The target is a lipoprotein from Geomicrobium. Its binding site is a patch of loops and strands, bordered by a helix, that mixes serines and acidic residues with hydrophobic side chains.

Target sequence: MLTACNGSEDVGEVREDISLLEKDLETISITEMKTFNESVPDSTVVIDDQEDVETMQSIIGEGQNSRQPSISDVIDPDYEIEFGKLNYYVWLSESGGSFQDQRDNDHIYPLYKVESQEMLEVVEEALNE

The starting design is a 63-residue minibinder: MEISKEEAKKIFEKYYEIYKEEFEKNPEFSPLIELPKYTVFMFTKIKGGKFHLIAHVTPKLNQ

Backbone model:
């Protein structure tokens, strides 16, 4: 009974995070940011590699679902990342990061070192294409 | 229970002073500190030629 998803039990968990876990999401968009209110002109790239899309969704979705929001004094974001109807401010580095739903000024979440490195690899590769 | 930004800043400053030498030696140093009621995660980021130290003070889930 081991399919790749293997997952009649996994279906139940999706219902709690329906706004982020939009199934059939084909692409994500990444825009470089100067400040919270200003993007870098003409910087938007689209990722359509499904492994990369799933990696990005999984990190943000599980991070938001499994963690309590933190208190943090962040600097201006590095990126805005669009997952269908949802937009996130994202901070990435080799040592860690943060993310925040753009609509939710009160809640910010940590990205631990490996998560930040994985997302950074995807983002930097896309921006260099 | 909610923590204020002022309380979080004091916690951050305490652990920055404890780990100051590690942050200065290793820009990839990113400790995750477990306290009874909080987790503190810290990392560094260089932006615009400036060093920035970012901290997350996260309450633990109540069971």
């Amino acid at each position: 009974m081991l399919t790749a998803c293997n997952g009649s039990e996994d279906v139940g968990e999706v219902r709690e995070d329906i706004s982020l876990l939009e199934k059939d999401l084909e692409t994500i968009s990444i825009t470089e940011m100067k400040t919270f209110n200003e993007s870098v002109p003409d910087s938007t790239v689209v990722i359509d590699d499904q492994e990369d899309v799933e990696t990005m969704q999984s990190i943000i979705g599980e991070g938001q679902n499994s963690r309590q929001p933190s208190i943090s004094d962040v600097i201006d974001p590095d990126y805005e990342i669009e997952f269908g109807k949802l937009n996130y401010y994202v901070w990435l580095s080799e040592s860690g990061g943060s993310f925040q739903d753009q609509r939710d000024n009160d809640h910010i979440y940590p990205l631990y070192k490996v998560e930040s490195q994985e997302m950074l690899e995807v983002v930097e590769e896309a921006l260099n294409e | 229970m909610e923590i204020s930004k002022e309380e979080a800043k004091k916690i951050f400053e305490k652990y920055y002073e404890i780990y100051k030498e590690e942050f200065e030696k290793n820009p990839e140093f990113s400790p995750l500190i477990e306290l009874p009621k909080y987790t503190v995660f810290m990392f560094t980021k260089i932006k615009g030629g400036k060093f920035h130290l970012i901290a997350h003070v996260t309450p633990k889930l109540n069971q």

Every effect on binding described here, like every structure, is computed rather than measured. Each candidate is built on the reference, the best design so far, and its edits are kept only if it outperforms that design. Edited residues always belong to the binder, and residues numbered above 63 to the target.

The first candidate combines A8->V and H52->Y. A8, in the first helix, rests against target I71, and H52, in the third strand, against I75. Set against the starting design, this variant is predicted to be a stronger binder, and it becomes the reference. Both new residues keep the same partners. Their larger nonpolar surfaces probably cover the isoleucines better, though neither edit can be credited alone.

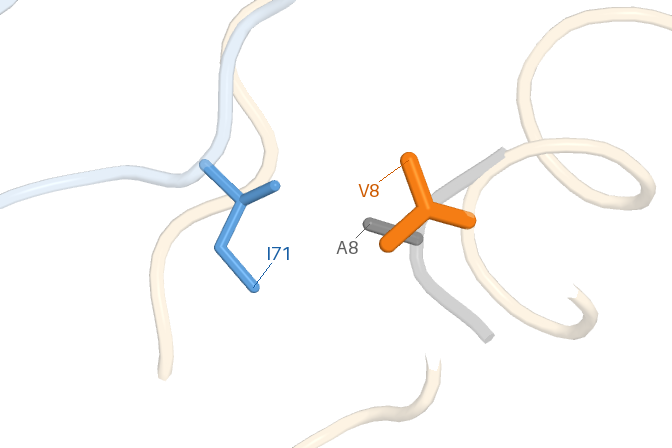
A8->V beside target I71, with the old side chain gray, the new one orange and the target blue. These views use one predicted model apiece and draw its polar contacts as dashes; the discussion ignores those that don't recur across predictions.

Next come two loop edits, E28->D and L61->Q. E28 lies against the similarly charged E94, and L61 leans on Q68. The pair is expected to weaken binding. D28 makes a backbone hydrogen bond to K113, and Q61 adds a hydrogen bond to Q68. These contacts look favorable and do not explain the loss.

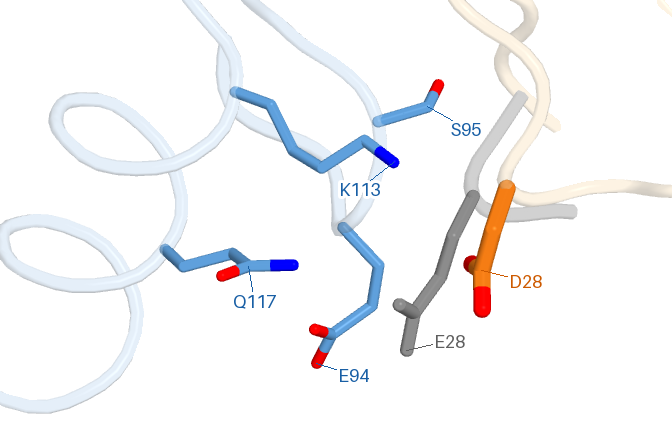
E28->D with target E94, S95, K113 and Q117.

S30->H changes a loop serine that touches S95 and hydrogen bonds to its backbone, while L32->V changes a first-strand leucine that grazes Y112. The computed interface is likely far worse than that of the reference. No reliable bound arrangement emerges, so there are no new contacts to read. Histidine may be too bulky for the serine's place, but that is conjecture.

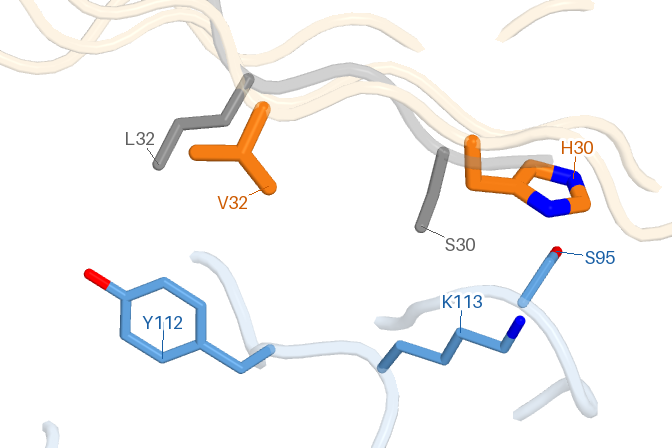
S30->H and L32->V with target S95, Y112 and K113.

E28->Y and F29->N alter loop neighbors, one lying against E94 and the other just brushing S95. Against the reference, this variant loses on predicted affinity. Y28 still meets E94 and gains a backbone hydrogen bond to K113, while N29 stays marginal. Removing a like-charge pairing is evidently not enough, and the contacts give no clear cause.

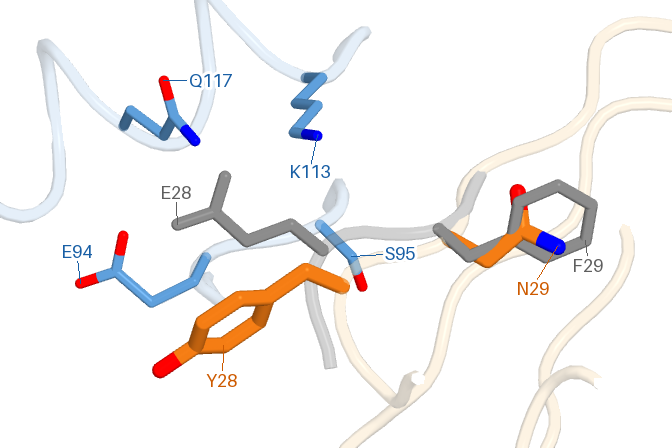
E28->Y and F29->N with target E94, S95, K113 and Q117.

Y52->S and I54->L change two third-strand residues that both press on I75. Following these edits, the design is modelled to bind more weakly. L54 keeps its contact, but S52 hardly reaches I75. Lost hydrophobic cover is a plausible cause, although leucine's different branching may contribute.

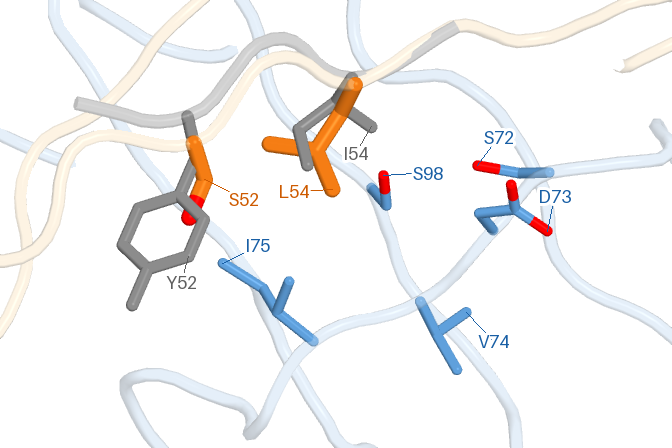
I54->L and Y52->S with target S72, D73, V74 and I75.

Another candidate pairs K47->L with H56->M. K47, in the second strand, touches I75, forms a salt bridge with D78 and hydrogen bonds to the backbone of D76 and P77. H56, in the third, hydrogen bonds to S70 and S98 while nestling among S72, I108, Y109 and P110. With these edits, the predicted complex is far less stable. M56 occupies the same niche, but neither replacement keeps the polar bonds, which probably accounts for the drop.

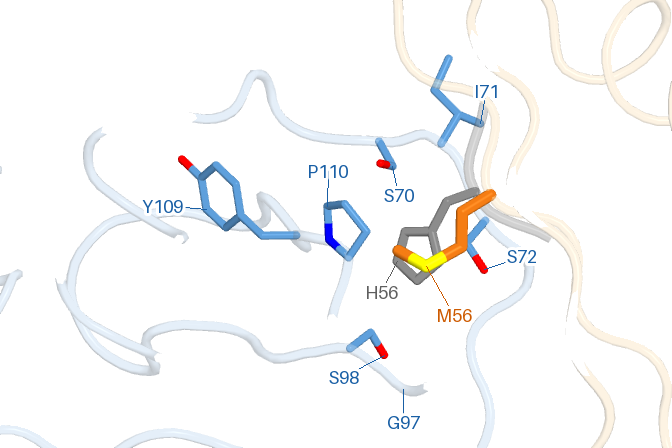
H56->M with target S70, S72, S98, Y109 and P110.

L32->Y and H56->F replace the leucine at the edge of Y112 and the histidine bonded to S70 and S98. Compared with the reference, this variant is a far weaker binder in the prediction, and it cannot be placed on the target with confidence. Phenylalanine lacks histidine's hydrogen-bonding nitrogens and tyrosine adds bulk, so either edit could be responsible.

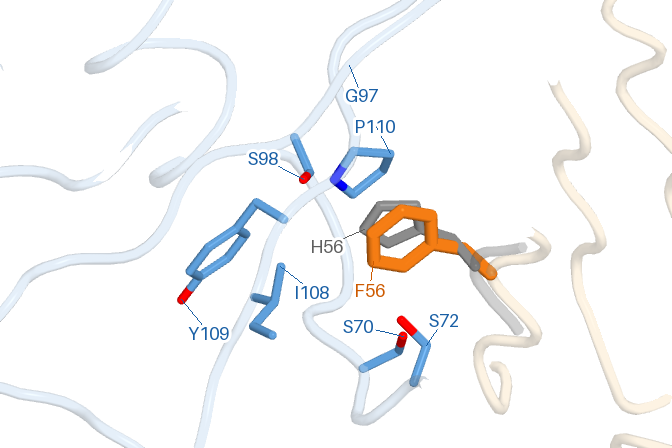
H56->F with target S70, S72, S98, I108, Y109 and P110.

V57->I edits a third-strand residue whose backbone hydrogen bonds to that of I71. It is expected to improve binding, and I57 joins V8 and Y52 in the reference. The backbone bond is unchanged, so the contacts do not explain the gain. Isoleucine may help by adding nonpolar surface while keeping valine's preference for strands.

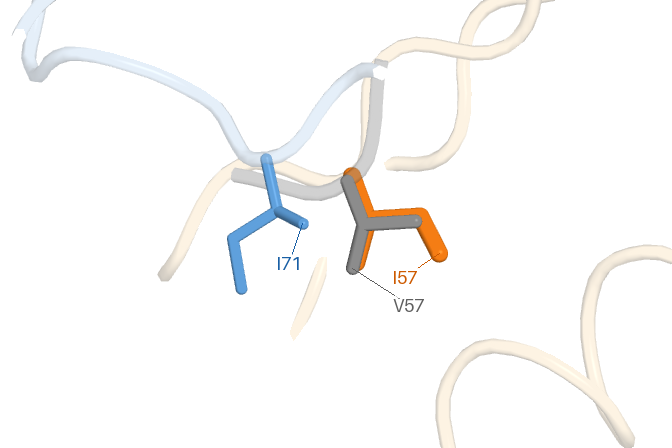
V57->I beside target I71.

L61->H replaces the loop leucine that rests on Q68. The computed interface is likely about as good as that of the reference, which keeps L61. H61 finds no lasting partner, suggesting that this peripheral contact can be given up, at least with histidine in its place.

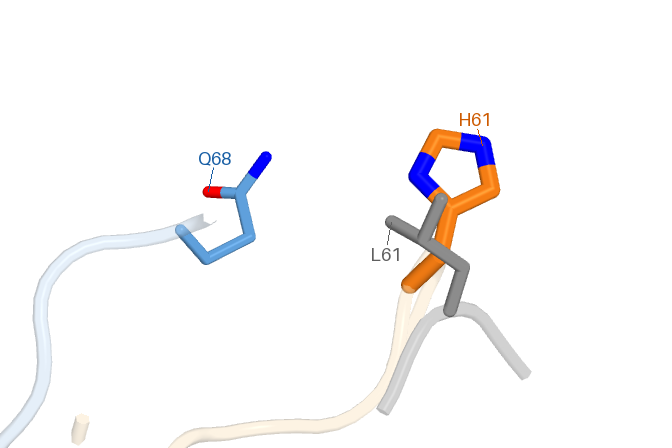
L61->H with target Q68.

P27->T changes a loop proline that skims E94 and S95, and K47->R changes the lysine bonded to D76, P77 and D78. This variant roughly ties with the reference on predicted affinity and is not kept. T27 hydrogen bonds to E94, while R47 preserves the lysine's bonds and also reaches the backbone of target M33 and K34. A positive charge at 47 seems acceptable in either form, but the extra bonds bring no net benefit.

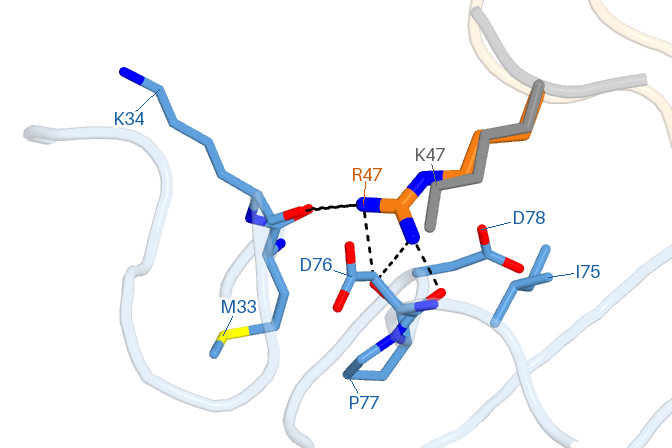
K47->R with target M33, K34, D76, P77 and D78.

H56->I alone replaces the histidine that bonds to S70 and S98 and sits against I108, Y109 and P110. Following this edit, the design is predicted to bind more weakly. I56 touches only P110. The niche appears to favor a ring that both fills space and hydrogen bonds, in keeping with the methionine and phenylalanine candidates.

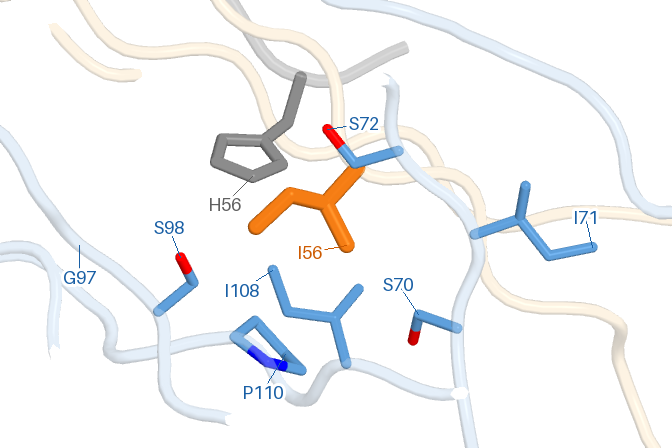
H56->I with target S70, S72, S98, I108 and P110.

K45->R comes with L61->S. K45, in the second strand, lies along I75, forms a salt bridge with D78 and hydrogen bonds to the backbone of L92, while L61 touches Q68. After these edits, the modelled complex is less stable. R45 keeps the salt bridge but shifts to W91 and the backbone of I75 and D76, and S61 scarcely meets Q68. Arginine may fit less well, though the serine could share the blame.

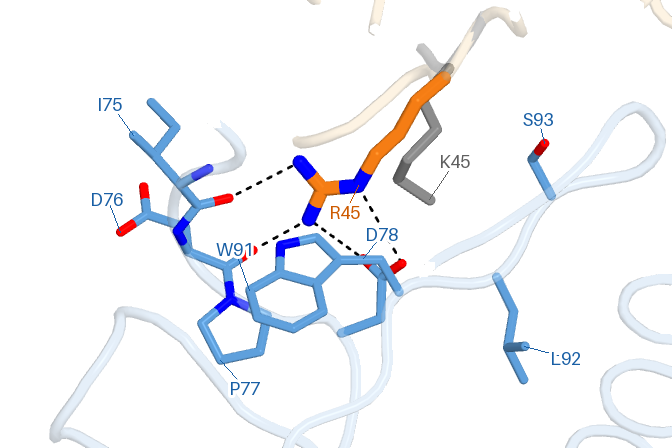
K45->R with target I75, D76, D78, W91 and L92.

E28->N neutralizes the glutamate beside E94, and K47->D reverses the charge of a lysine paired with D78. Set against the reference, this variant is a weaker predicted binder. N28 makes a backbone hydrogen bond to K113. D47 loses the bonds to D76 and P77 and puts a negative charge near D78, making repulsion a likely contributor.

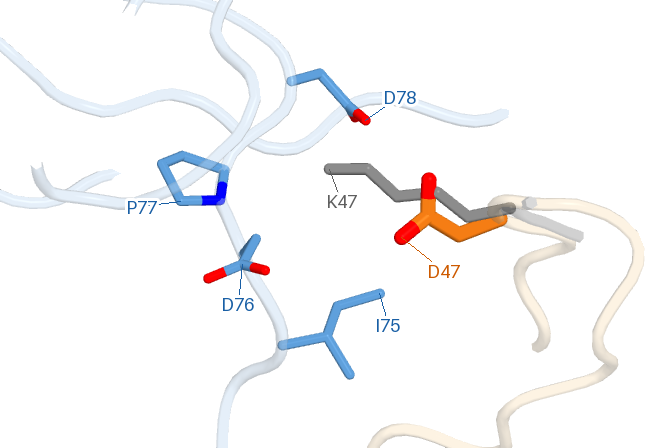
K47->D with target I75, D76, P77 and D78.

F29->K changes the loop phenylalanine that only brushes S95. The edit is expected to weaken binding. K29 is just as marginal, so direct contacts offer no explanation. Neighboring E28 moves its interactions from E94 toward K113, hinting that phenylalanine helps shape the loop, which would also fit the asparagine candidate.

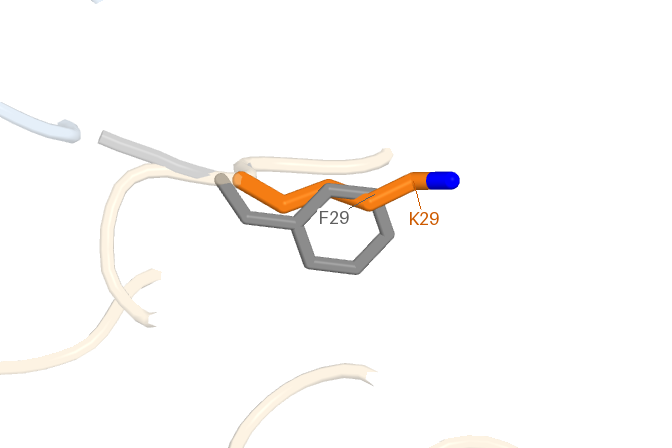
F29->K, with no target residue near enough to be drawn.

K45->F replaces the lysine that bonds to D78 and the L92 backbone. The computed interface is likely worse than that of the reference. F45 lies against I75, D78, W91 and L92 but makes neither polar bond. Nonpolar contact apparently cannot compensate beside this aspartate.

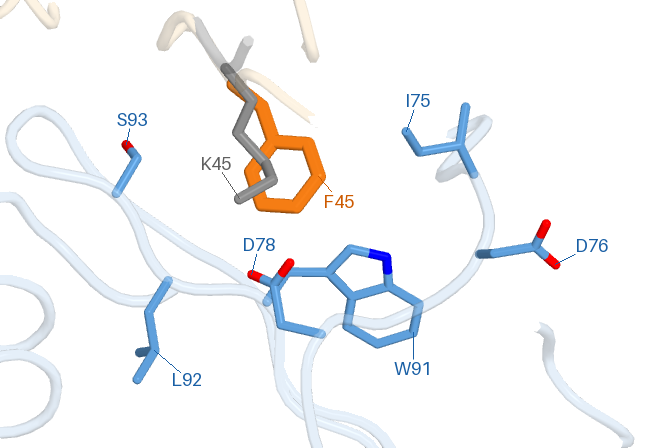
K45->F with target I75, D78, W91 and L92.

K37->D changes a loop residue with no stable target contact, and A55->G a third-strand residue with a backbone hydrogen bond to S72. This variant wins on predicted affinity and becomes the reference. D37 stays out of contact, while G55 bonds to both S72 and D73. Binder F12 now meets D73 too, and E28 hydrogen bonds to Q117, though K45 loses its bond to L92. Removing the methyl group may let the strand settle closer, but the two edits' effects cannot be separated.

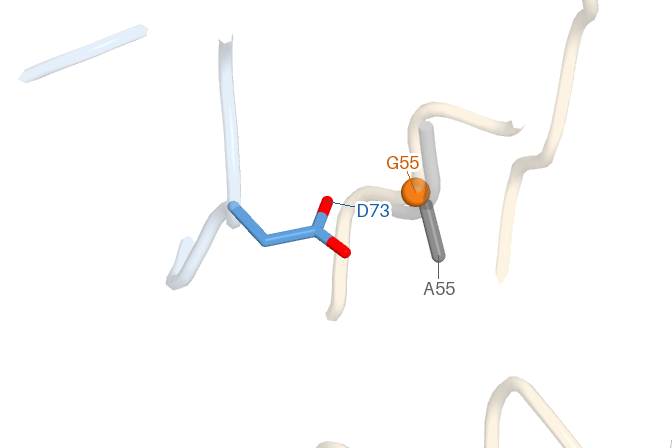
A55->G beside target D73.

P27->I and K47->F replace the proline skimming E94 and S95 and the lysine holding D76, P77 and D78. Following these edits, the design is predicted to bind far more weakly. I27 only grazes S95, F47 has no lasting contact, and the newly gained contacts with D73 and Q117 disappear. Losing the lysine probably loosens the wider interface, although removing proline may also matter.

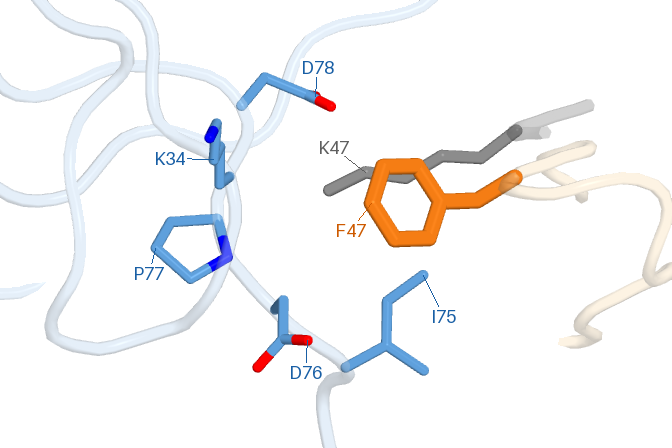
K47->F with target K34, I75, D76, P77 and D78.

The best design overall carries A8->V, K37->D, H52->Y, A55->G and V57->I. It is predicted to bind far better than the start, with a confidently modelled interface.

Its sequence: MEISKEEVKKIFEKYYEIYKEEFEKNPEFSPLIELPDYTVFMFTKIKGGKFYLIGHITPKLNQ

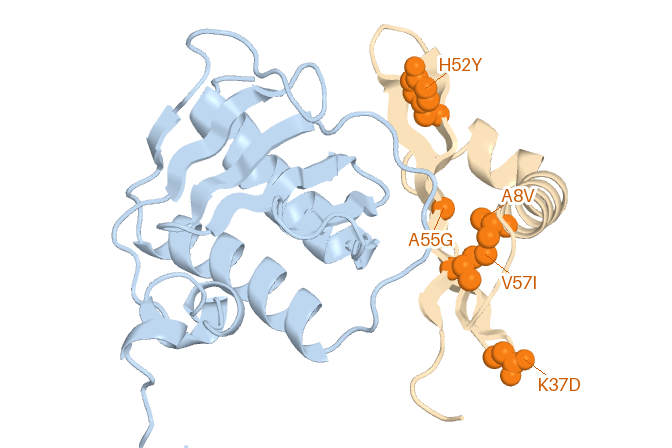
The final complex, with the target pale blue, the binder pale orange and side chains that differ from the start as orange spheres.

For this target, the predictions favor binder strands that make backbone hydrogen bonds to its loops: G55 and I57 to the stretch from I71 to D73, and T44 to S93 and S95. Hydrophobic side chains surround these bonds, with V8 on I71, Y52 and I54 on I75, and the unedited F41 and F43 around G96. Glycine at 55 and the larger residues at 8 and 52 are supported only as parts of paired edits.

The predictions also favor positive side chains facing D78, with lysine at 45 and lysine or arginine at 47, and a histidine at 56 between S70 and S98. They disfavor hydrophobic replacements at those three positions and an acid at 47. F29, S30 and L32 are best left alone on this evidence, and an extra hydrogen bond at the rim is not by itself a reason to expect tighter binding.